The target is a VAC14-like protein from Mesangiospermae, possibly a single domain of it.

Target sequence: MADAFTALPAAVLRNLADKLYEKRKNAALEVEGIVKQLTVAGDHDKISAVIKLLVHDFTYSSQANHRKGGLIGLAAATVGLSSEASQHLEVCI

Starting minibinder: DEEEEDEEEEEEYEDYRKEAKDFRKLLKEDLKELKENIEENADEYGDDPEEIKRYIKGYKFAINLVNKRRKKQIKIMEKELEEEEDD

The predicted pose of the binder on its target:
Amino acid sequence: MADAFTALPAAVLRNLADKLYEKRKNAALEVEGIVKQLTVAGDHDKISAVIKLLVHDFTYSSQANHRKGGLIGLAAATVGLSSEASQHLEVCI
Amino acid sequence: DEEEEDEEEEEEYEDYRKEAKDFRKLLKEDLKELKENIEENADEYGDDPEEIKRYIKGYKFAINLVNKRRKKQIKIMEKELEEEEDD
Repeated sequence: MADAFTALPAAVLRNLADKLYEKRKNAALEVEGIVKQLTVAGDHDKISAVIKLLVHDFTYSSQANHRKGGLIGLAAATVGLSSEASQHLEVCI
Repeated sequence: DEEEEDEEEEEEYEDYRKEAKDFRKLLKEDLKELKENIEENADEYGDDPEEIKRYIKGYKFAINLVNKRRKKQIKIMEKELEEEEDD
């Protein structure tokens, strides 16, 4: 299940859409750590996949908790990407 | 026939515009809620206000990109309506 770990574990995805802010926040911290690891590894394909998932499956969702999870998840990815953030986010959004 | 097709395309365009407007409003409300939660729970963020500022900046950046994408799609639909009227 290495792909599930590097493509955001299912538990992280579930908690990103939780109705409780604290669960969404904690999941976003996990997203930040994962994206930092991918950035250090130079794995731009997985970074793009993570961002596309956060945009298309969460931020564009008709469900409010998914949108909130997508936004805080994208904020976490932006922090994790640091100087590379604008290149990845502008392409994937 | 032509009026019927134009009405259906205009309804789809108006529905998308309404959805985009509602979505933008909901994203602004989500951002406001995030700021309030961060301010109320600053100690839980490990007393690092720079991390809080980074998250708020990322949130604003994401909202701006989503709104820009929605506006671009609206312009595409407007061009499609103009091209079909010419046909």

All structures and binding outcomes here are computed predictions, not assay results.

Problem: The starting binder, our baseline, has no reliable pose and thus no dependable contacts. What does D30A+Y55W, one edit in each of its two helices, do?

Solution: This mutant is predicted to diminish binding. Its pose is also uncertain, so contacts cannot explain why.

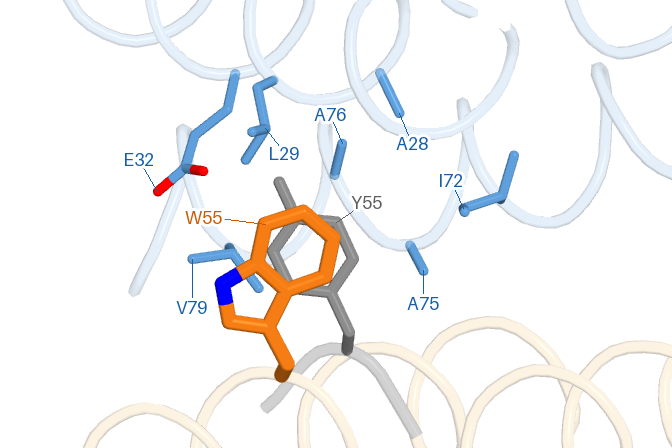
Y55W near target L29, E32 and V79, with the old side chain gray, the new one orange and target residues blue. Only one of the repeated predictions is pictured each time, with dashes for its possible hydrogen bonds; the discussion ignores those that don't recur across predictions.

Problem: What about D30E+I38V, conservative edits in the first helix?

Solution: Predicted binding is essentially unchanged. The pose remains unresolved, and the baseline stays.

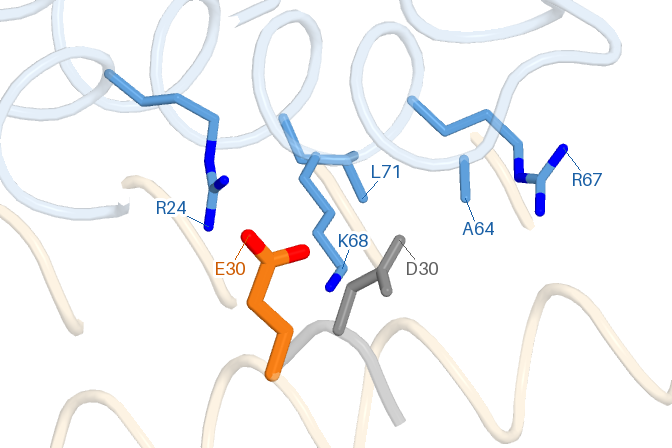
D30E near target R24, R67 and K68.

Problem: F23Y+Y55L adds a hydroxyl to one ring and replaces another ring with leucine. What follows?

Solution: The pair is predicted to diminish binding, again without a trustworthy pose to interpret.

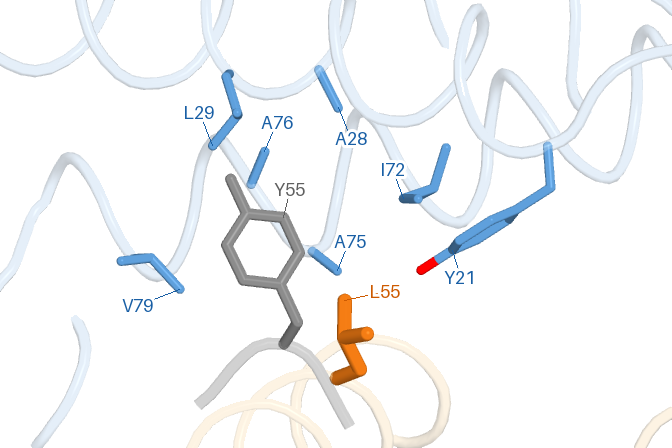
Y55L near target L29, I72 and A75.

Problem: I63R+R70S adds one arginine to the second helix and removes another, neither at a known contact. How does it fare?

Solution: It is predicted to boost binding greatly and becomes the baseline. A pose emerges in which binder S70 hydrogen-bonds to target Y60, while binder R63 makes no lasting contact. Serine may fit where arginine is too long, though either edit could be responsible.

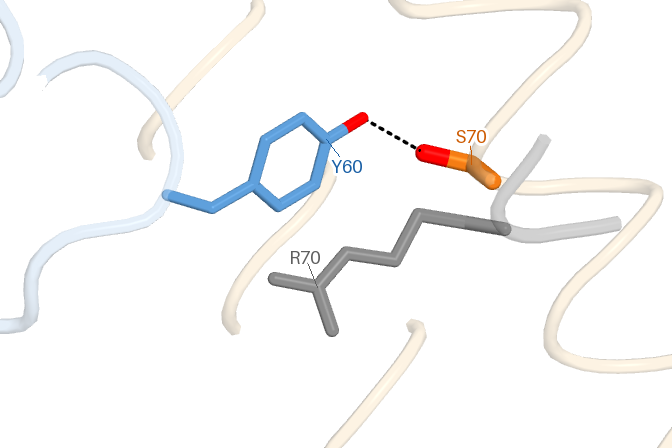
R70S beside target Y60.

Problem: Binder N37 rests on target Y21. Binder R69 packs against target V55 and Y60 and hydrogen-bonds to the C92 backbone, while binder Q73 grazes Y60. What does N37E+R69L+Q73K do?

Solution: The mutant is predicted to diminish binding sharply, and the pose becomes unreliable. Leucine cannot supply arginine's hydrogen bond, which may matter in this pose.

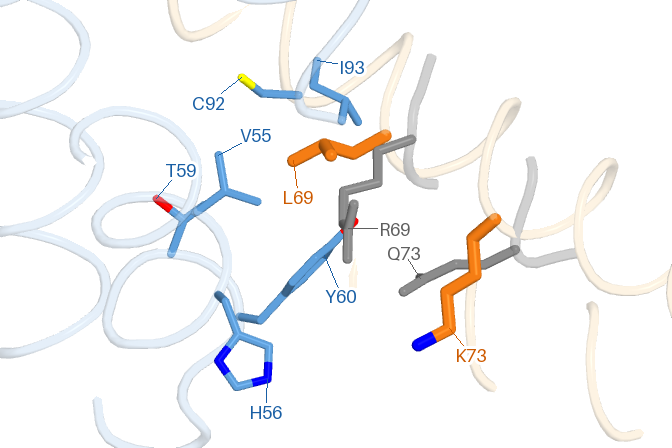
R69L+Q73K near target V55, Y60 and C92.

Problem: Binder N37 lies on target Y21, and binder Y55 packs against target L29, E32, A76 and V79, hydrogen-bonding to E32. What about N37E+Y55Q?

Solution: These edits are predicted to boost binding and are carried forward. The pose shifts: binder E37 keeps target Y21 and forms a salt bridge with R24, while binder Q55 only brushes Y21. Binder D30 and L34 gain target R67 and K68, respectively. The new charge pair and seating may outweigh the lost tyrosine contacts.

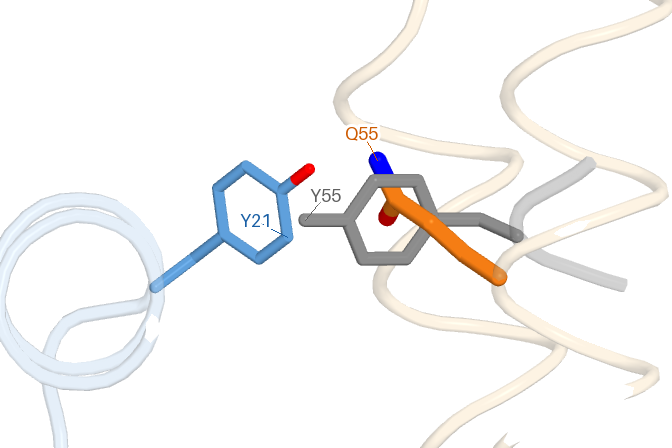
Y55Q near target Y21, with the old binder laid onto the new pose.

Problem: Binder L27 touches target T59 and R67, and binder L34 touches target K68, L71 and I72. What comes of L27Y+L34M?

Solution: Our baseline advances, as this mutant is predicted to boost binding. Binder Y27 keeps both partners and hydrogen-bonds to the target T59 backbone, which leucine's side chain cannot do. Binder M34 retains target K68 and L71, and binder E37 gains a salt bridge with K68. These polar links plausibly help.

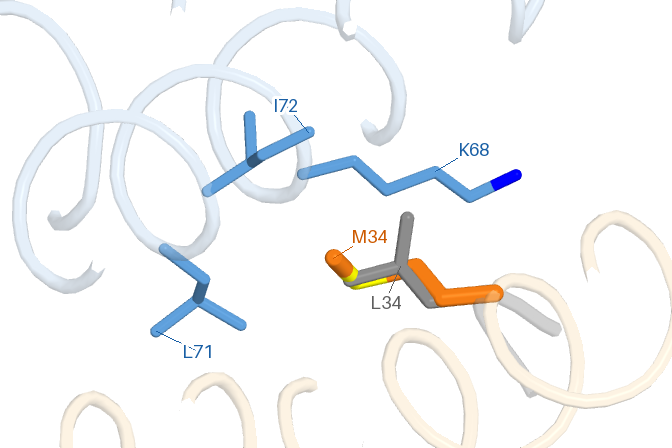
L34M near target K68, L71 and I72.

Problem: Binder F23 packs against target Y60 and R67, while binder G58 just reaches target A75. What does F23H+G58F do?

Solution: It is predicted to diminish binding severely. Binder H23 holds no steady contact. Binder F58 meets target A28, L29, I72, A75, A76 and V79, but the pose shifts and binder Y59 loses I72 and A75. The added ring may displace existing packing.

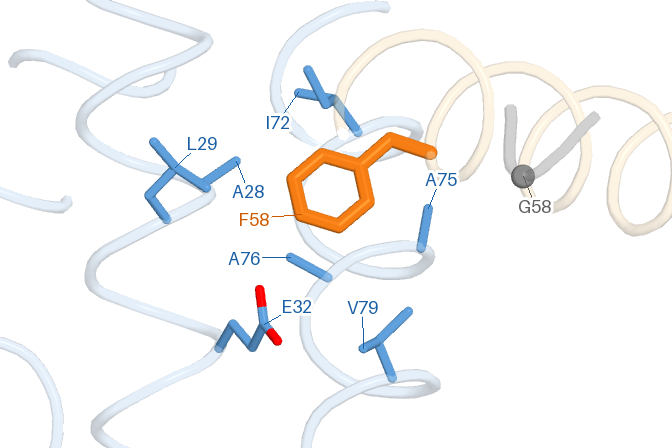
G58F near target L29, A75 and V79.

Problem: Binder V66 packs against target T59 and Y60. What if we include it, in F23H+G58F+V66I?

Solution: This too is predicted to diminish binding against the baseline, though less severely. In a shifted pose, binder H23 is again disengaged, F58 meets the hydrophobic patch around target A75, and I66 reaches target L71. V66I appears to soften the loss, perhaps through that contact.

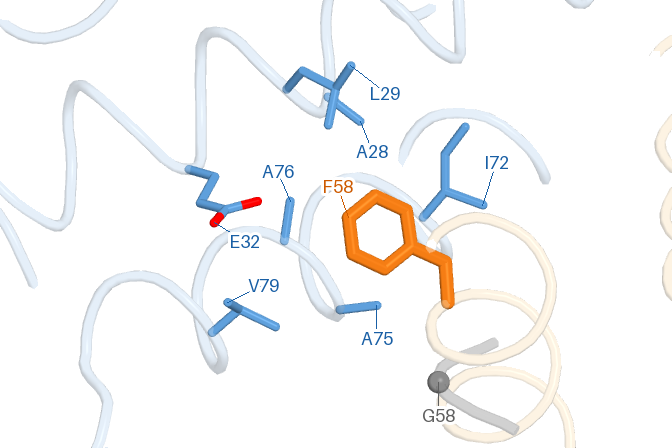
G58F near target L29, I72 and A76.

Problem: Binder G58 skims target A75, and binder L65 lies against target L89. How does G58F+L65I fare?

Solution: The pair is predicted to diminish binding heavily. Binder F58 occupies the same patch, I65 meets target C92 instead of L89, and the pose moves. With binder F23 intact this time, suspicion of the bulky F58 grows.

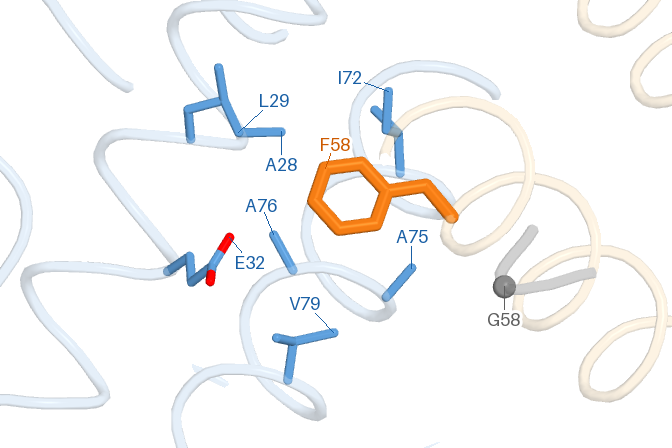
G58F near target I72, A75 and V79.

Problem: Binder L26 touches target R67, and binder A62 touches target L71. What happens with L26V+A62V?

Solution: The mutant is predicted to diminish binding drastically, leaving no dependable pose. Valine may be too short at 26 and too wide at 62, and its branching suits helices less well.

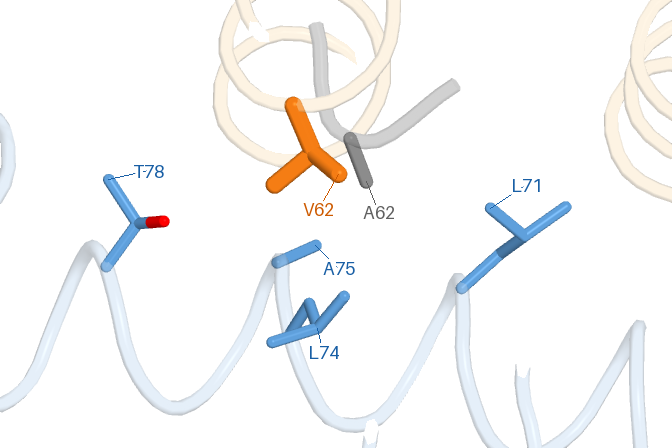
A62V near target L71, L74 and A75.

Problem: Binder E33 packs and pairs charges with target K68, and binder I38 rests on target Y21. Binder R69 touches target V55 and I93 and hydrogen-bonds to H56 and Y60. What does shortening all three, E33D+I38V+R69T, do?

Solution: The trio is predicted to boost binding and becomes the baseline. Binder D33 keeps the salt bridge, V38 grazes target Y21, and T69 retains only target I93. Binder F23, D30 and Y45 gain contacts with target S61, K68 and N26, respectively. Shorter side chains may let the helices settle, and arginine at 69 appears dispensable here.

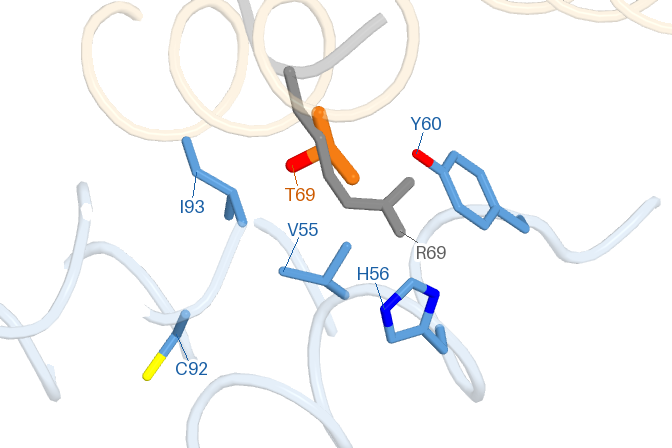
R69T near target V55, Y60 and I93.

Problem: Beside binder G58, which skims target A75, binder Y59 packs against target I72 and A75. Can G58F+Y59A move the ring one position over?

Solution: The exchange is predicted to diminish binding steeply. Binder F58 touches target A75 and V79, but A59 only brushes L71, I72 and A75. A ring at 58 seems a poor substitute, although G58F is never tested alone.

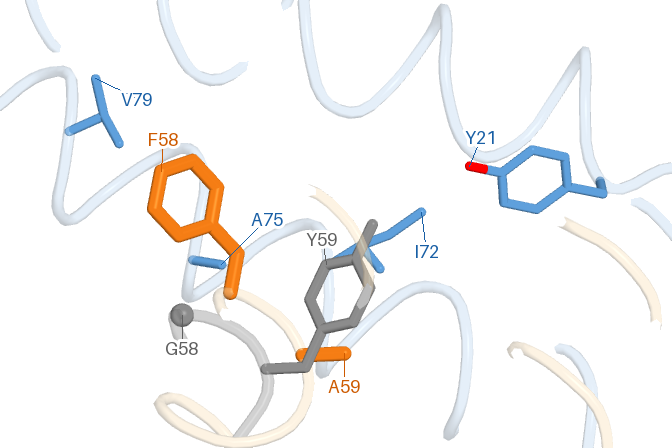
G58F+Y59A near target I72, A75 and V79.

Problem: Binder Y45 lies on target Y21 and K25 and hydrogen-bonds to N26, while binder R54 grazes target V79. What about Y45N+R54E?

Solution: These edits are predicted to diminish binding. Neither new residue holds a contact, and losing tyrosine's broad packing surface is the likelier cause.

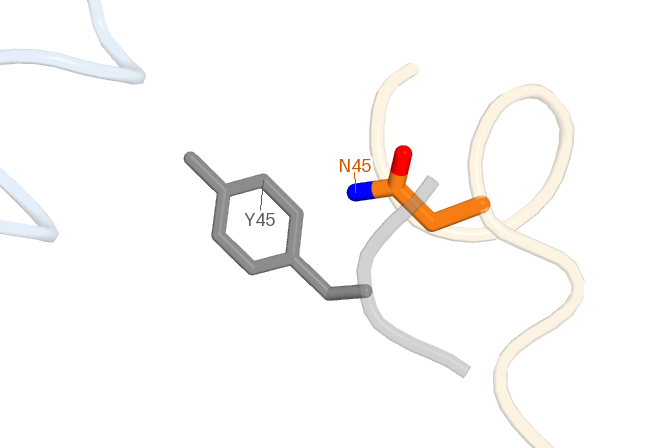
Y45N, with the old binder laid onto the new pose and no target residue close enough to draw.

Problem: Binder M34 touches target K68, L71 and I72, and binder E44 sits near the like-charged target E22. Binder K72 packs against target I93 and hydrogen-bonds to its backbone. What does M34I+E44K+K72L do?

Solution: Together they are predicted to diminish binding. Binder I34 keeps the same partners, but K44 and L72 find none, and Y45 trades its contacts for a hydrogen bond to target E22. These losses probably outweigh any relief from repulsion.

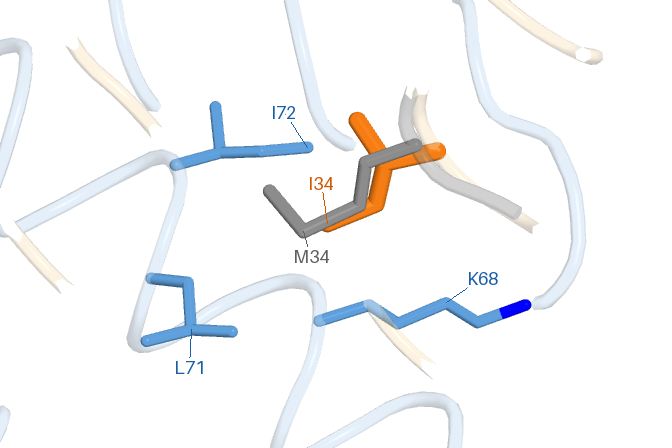
M34I near target K68, L71 and I72.

Problem: Binder Y16 grazes target Y60, binder L26 rests on target R67, and binder E44 neighbors target E22. How does Y16K+L26H+E44Y fare?

Solution: It is predicted to diminish binding greatly, and the pose becomes uncertain. Both mutants replacing binder L26 lose their pose, suggesting that leucine suits the hydrocarbon stem of target R67, though other edits accompany each.

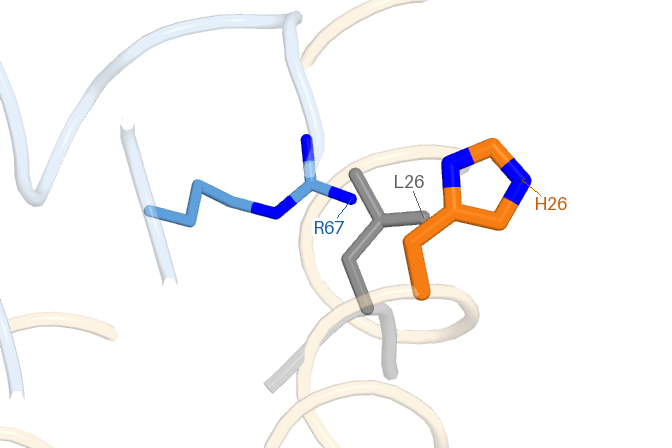
L26H beside target R67.

Problem: Binder D30 touches target R67 and K68, forming a salt bridge with R67, and binder S70 now just brushes target Y60. What follows from D30W+S70V?

Solution: This mutant is predicted to diminish binding sharply, with no reliable pose. Tryptophan removes an acid beside two positive residues and adds bulk, a plausible cause, though valine may contribute.

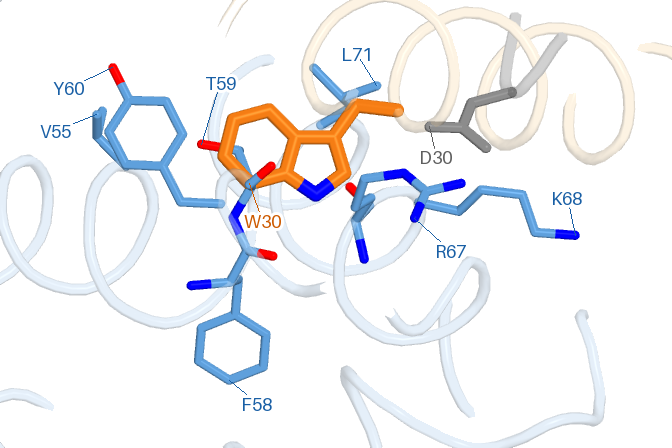
D30W near target R67, K68 and L71, with the mutant laid onto the earlier pose.

Problem: Binder N41 rests on target Y21, and binder Y59 on target I72 and A75. What does N41K+Y59R do?

Solution: The pair is predicted to diminish binding severely, and the pose is again unresolved. Like alanine earlier, arginine may fail to replace a ring on this hydrophobic surface, and both new charges approach an already positive region.

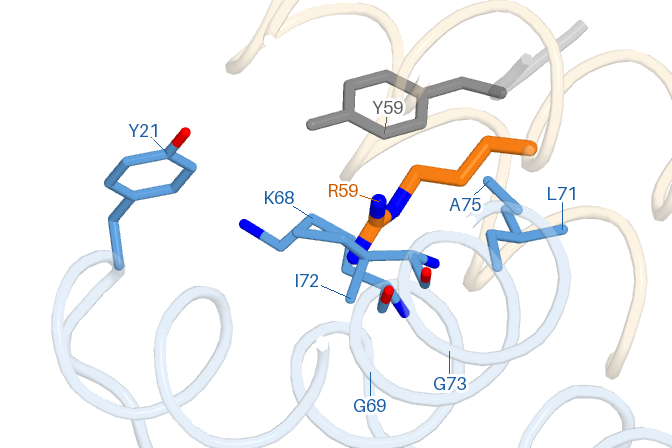
Y59R near target L71, I72 and A75, with the mutant laid onto the earlier pose.

The best design carries L27Y+E33D+L34M+N37E+I38V+Y55Q+I63R+R69T+R70S. It has a confidently modelled interface and is predicted to bind far better than the start.

Final sequence: DEEEEDEEEEEEYEDYRKEAKDFRKLYKEDLKDMKEEVEENADEYGDDPEEIKRQIKGYKFARNLVNKTSKKQIKIMEKELEEEEDD

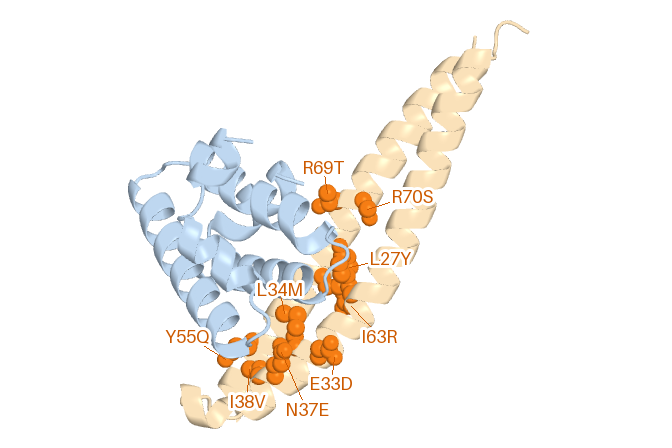
The final complex, with the target pale blue, the binder pale orange and side chains that differ from the start as orange spheres.

The predictions favor acids at binder positions 30, 33 and 37, facing the target's R67, K68 and R24. Around target T59, Y60 and R67, they favor binder F23, L26, V66 and Y27, whose hydroxyl can reach the target backbone.

The target's hydrophobic L71, I72 and A75 are covered by binder M34, Y59 and the small A62. Further along, binder F61 and L65 meet target L89, while binder T69 and K72 hold target I93. Around target Y21, the predictions favor binder N41 and a tyrosine at 45, with Q55 hydrogen-bonding to target K25.

They argue against bulk at binder positions 30, 58 and 62, replacing L26, and removing the rings at 23, 45 and 59, even when new contacts appear elsewhere. Since every mutant combines edits, these preferences for individual positions remain inferences.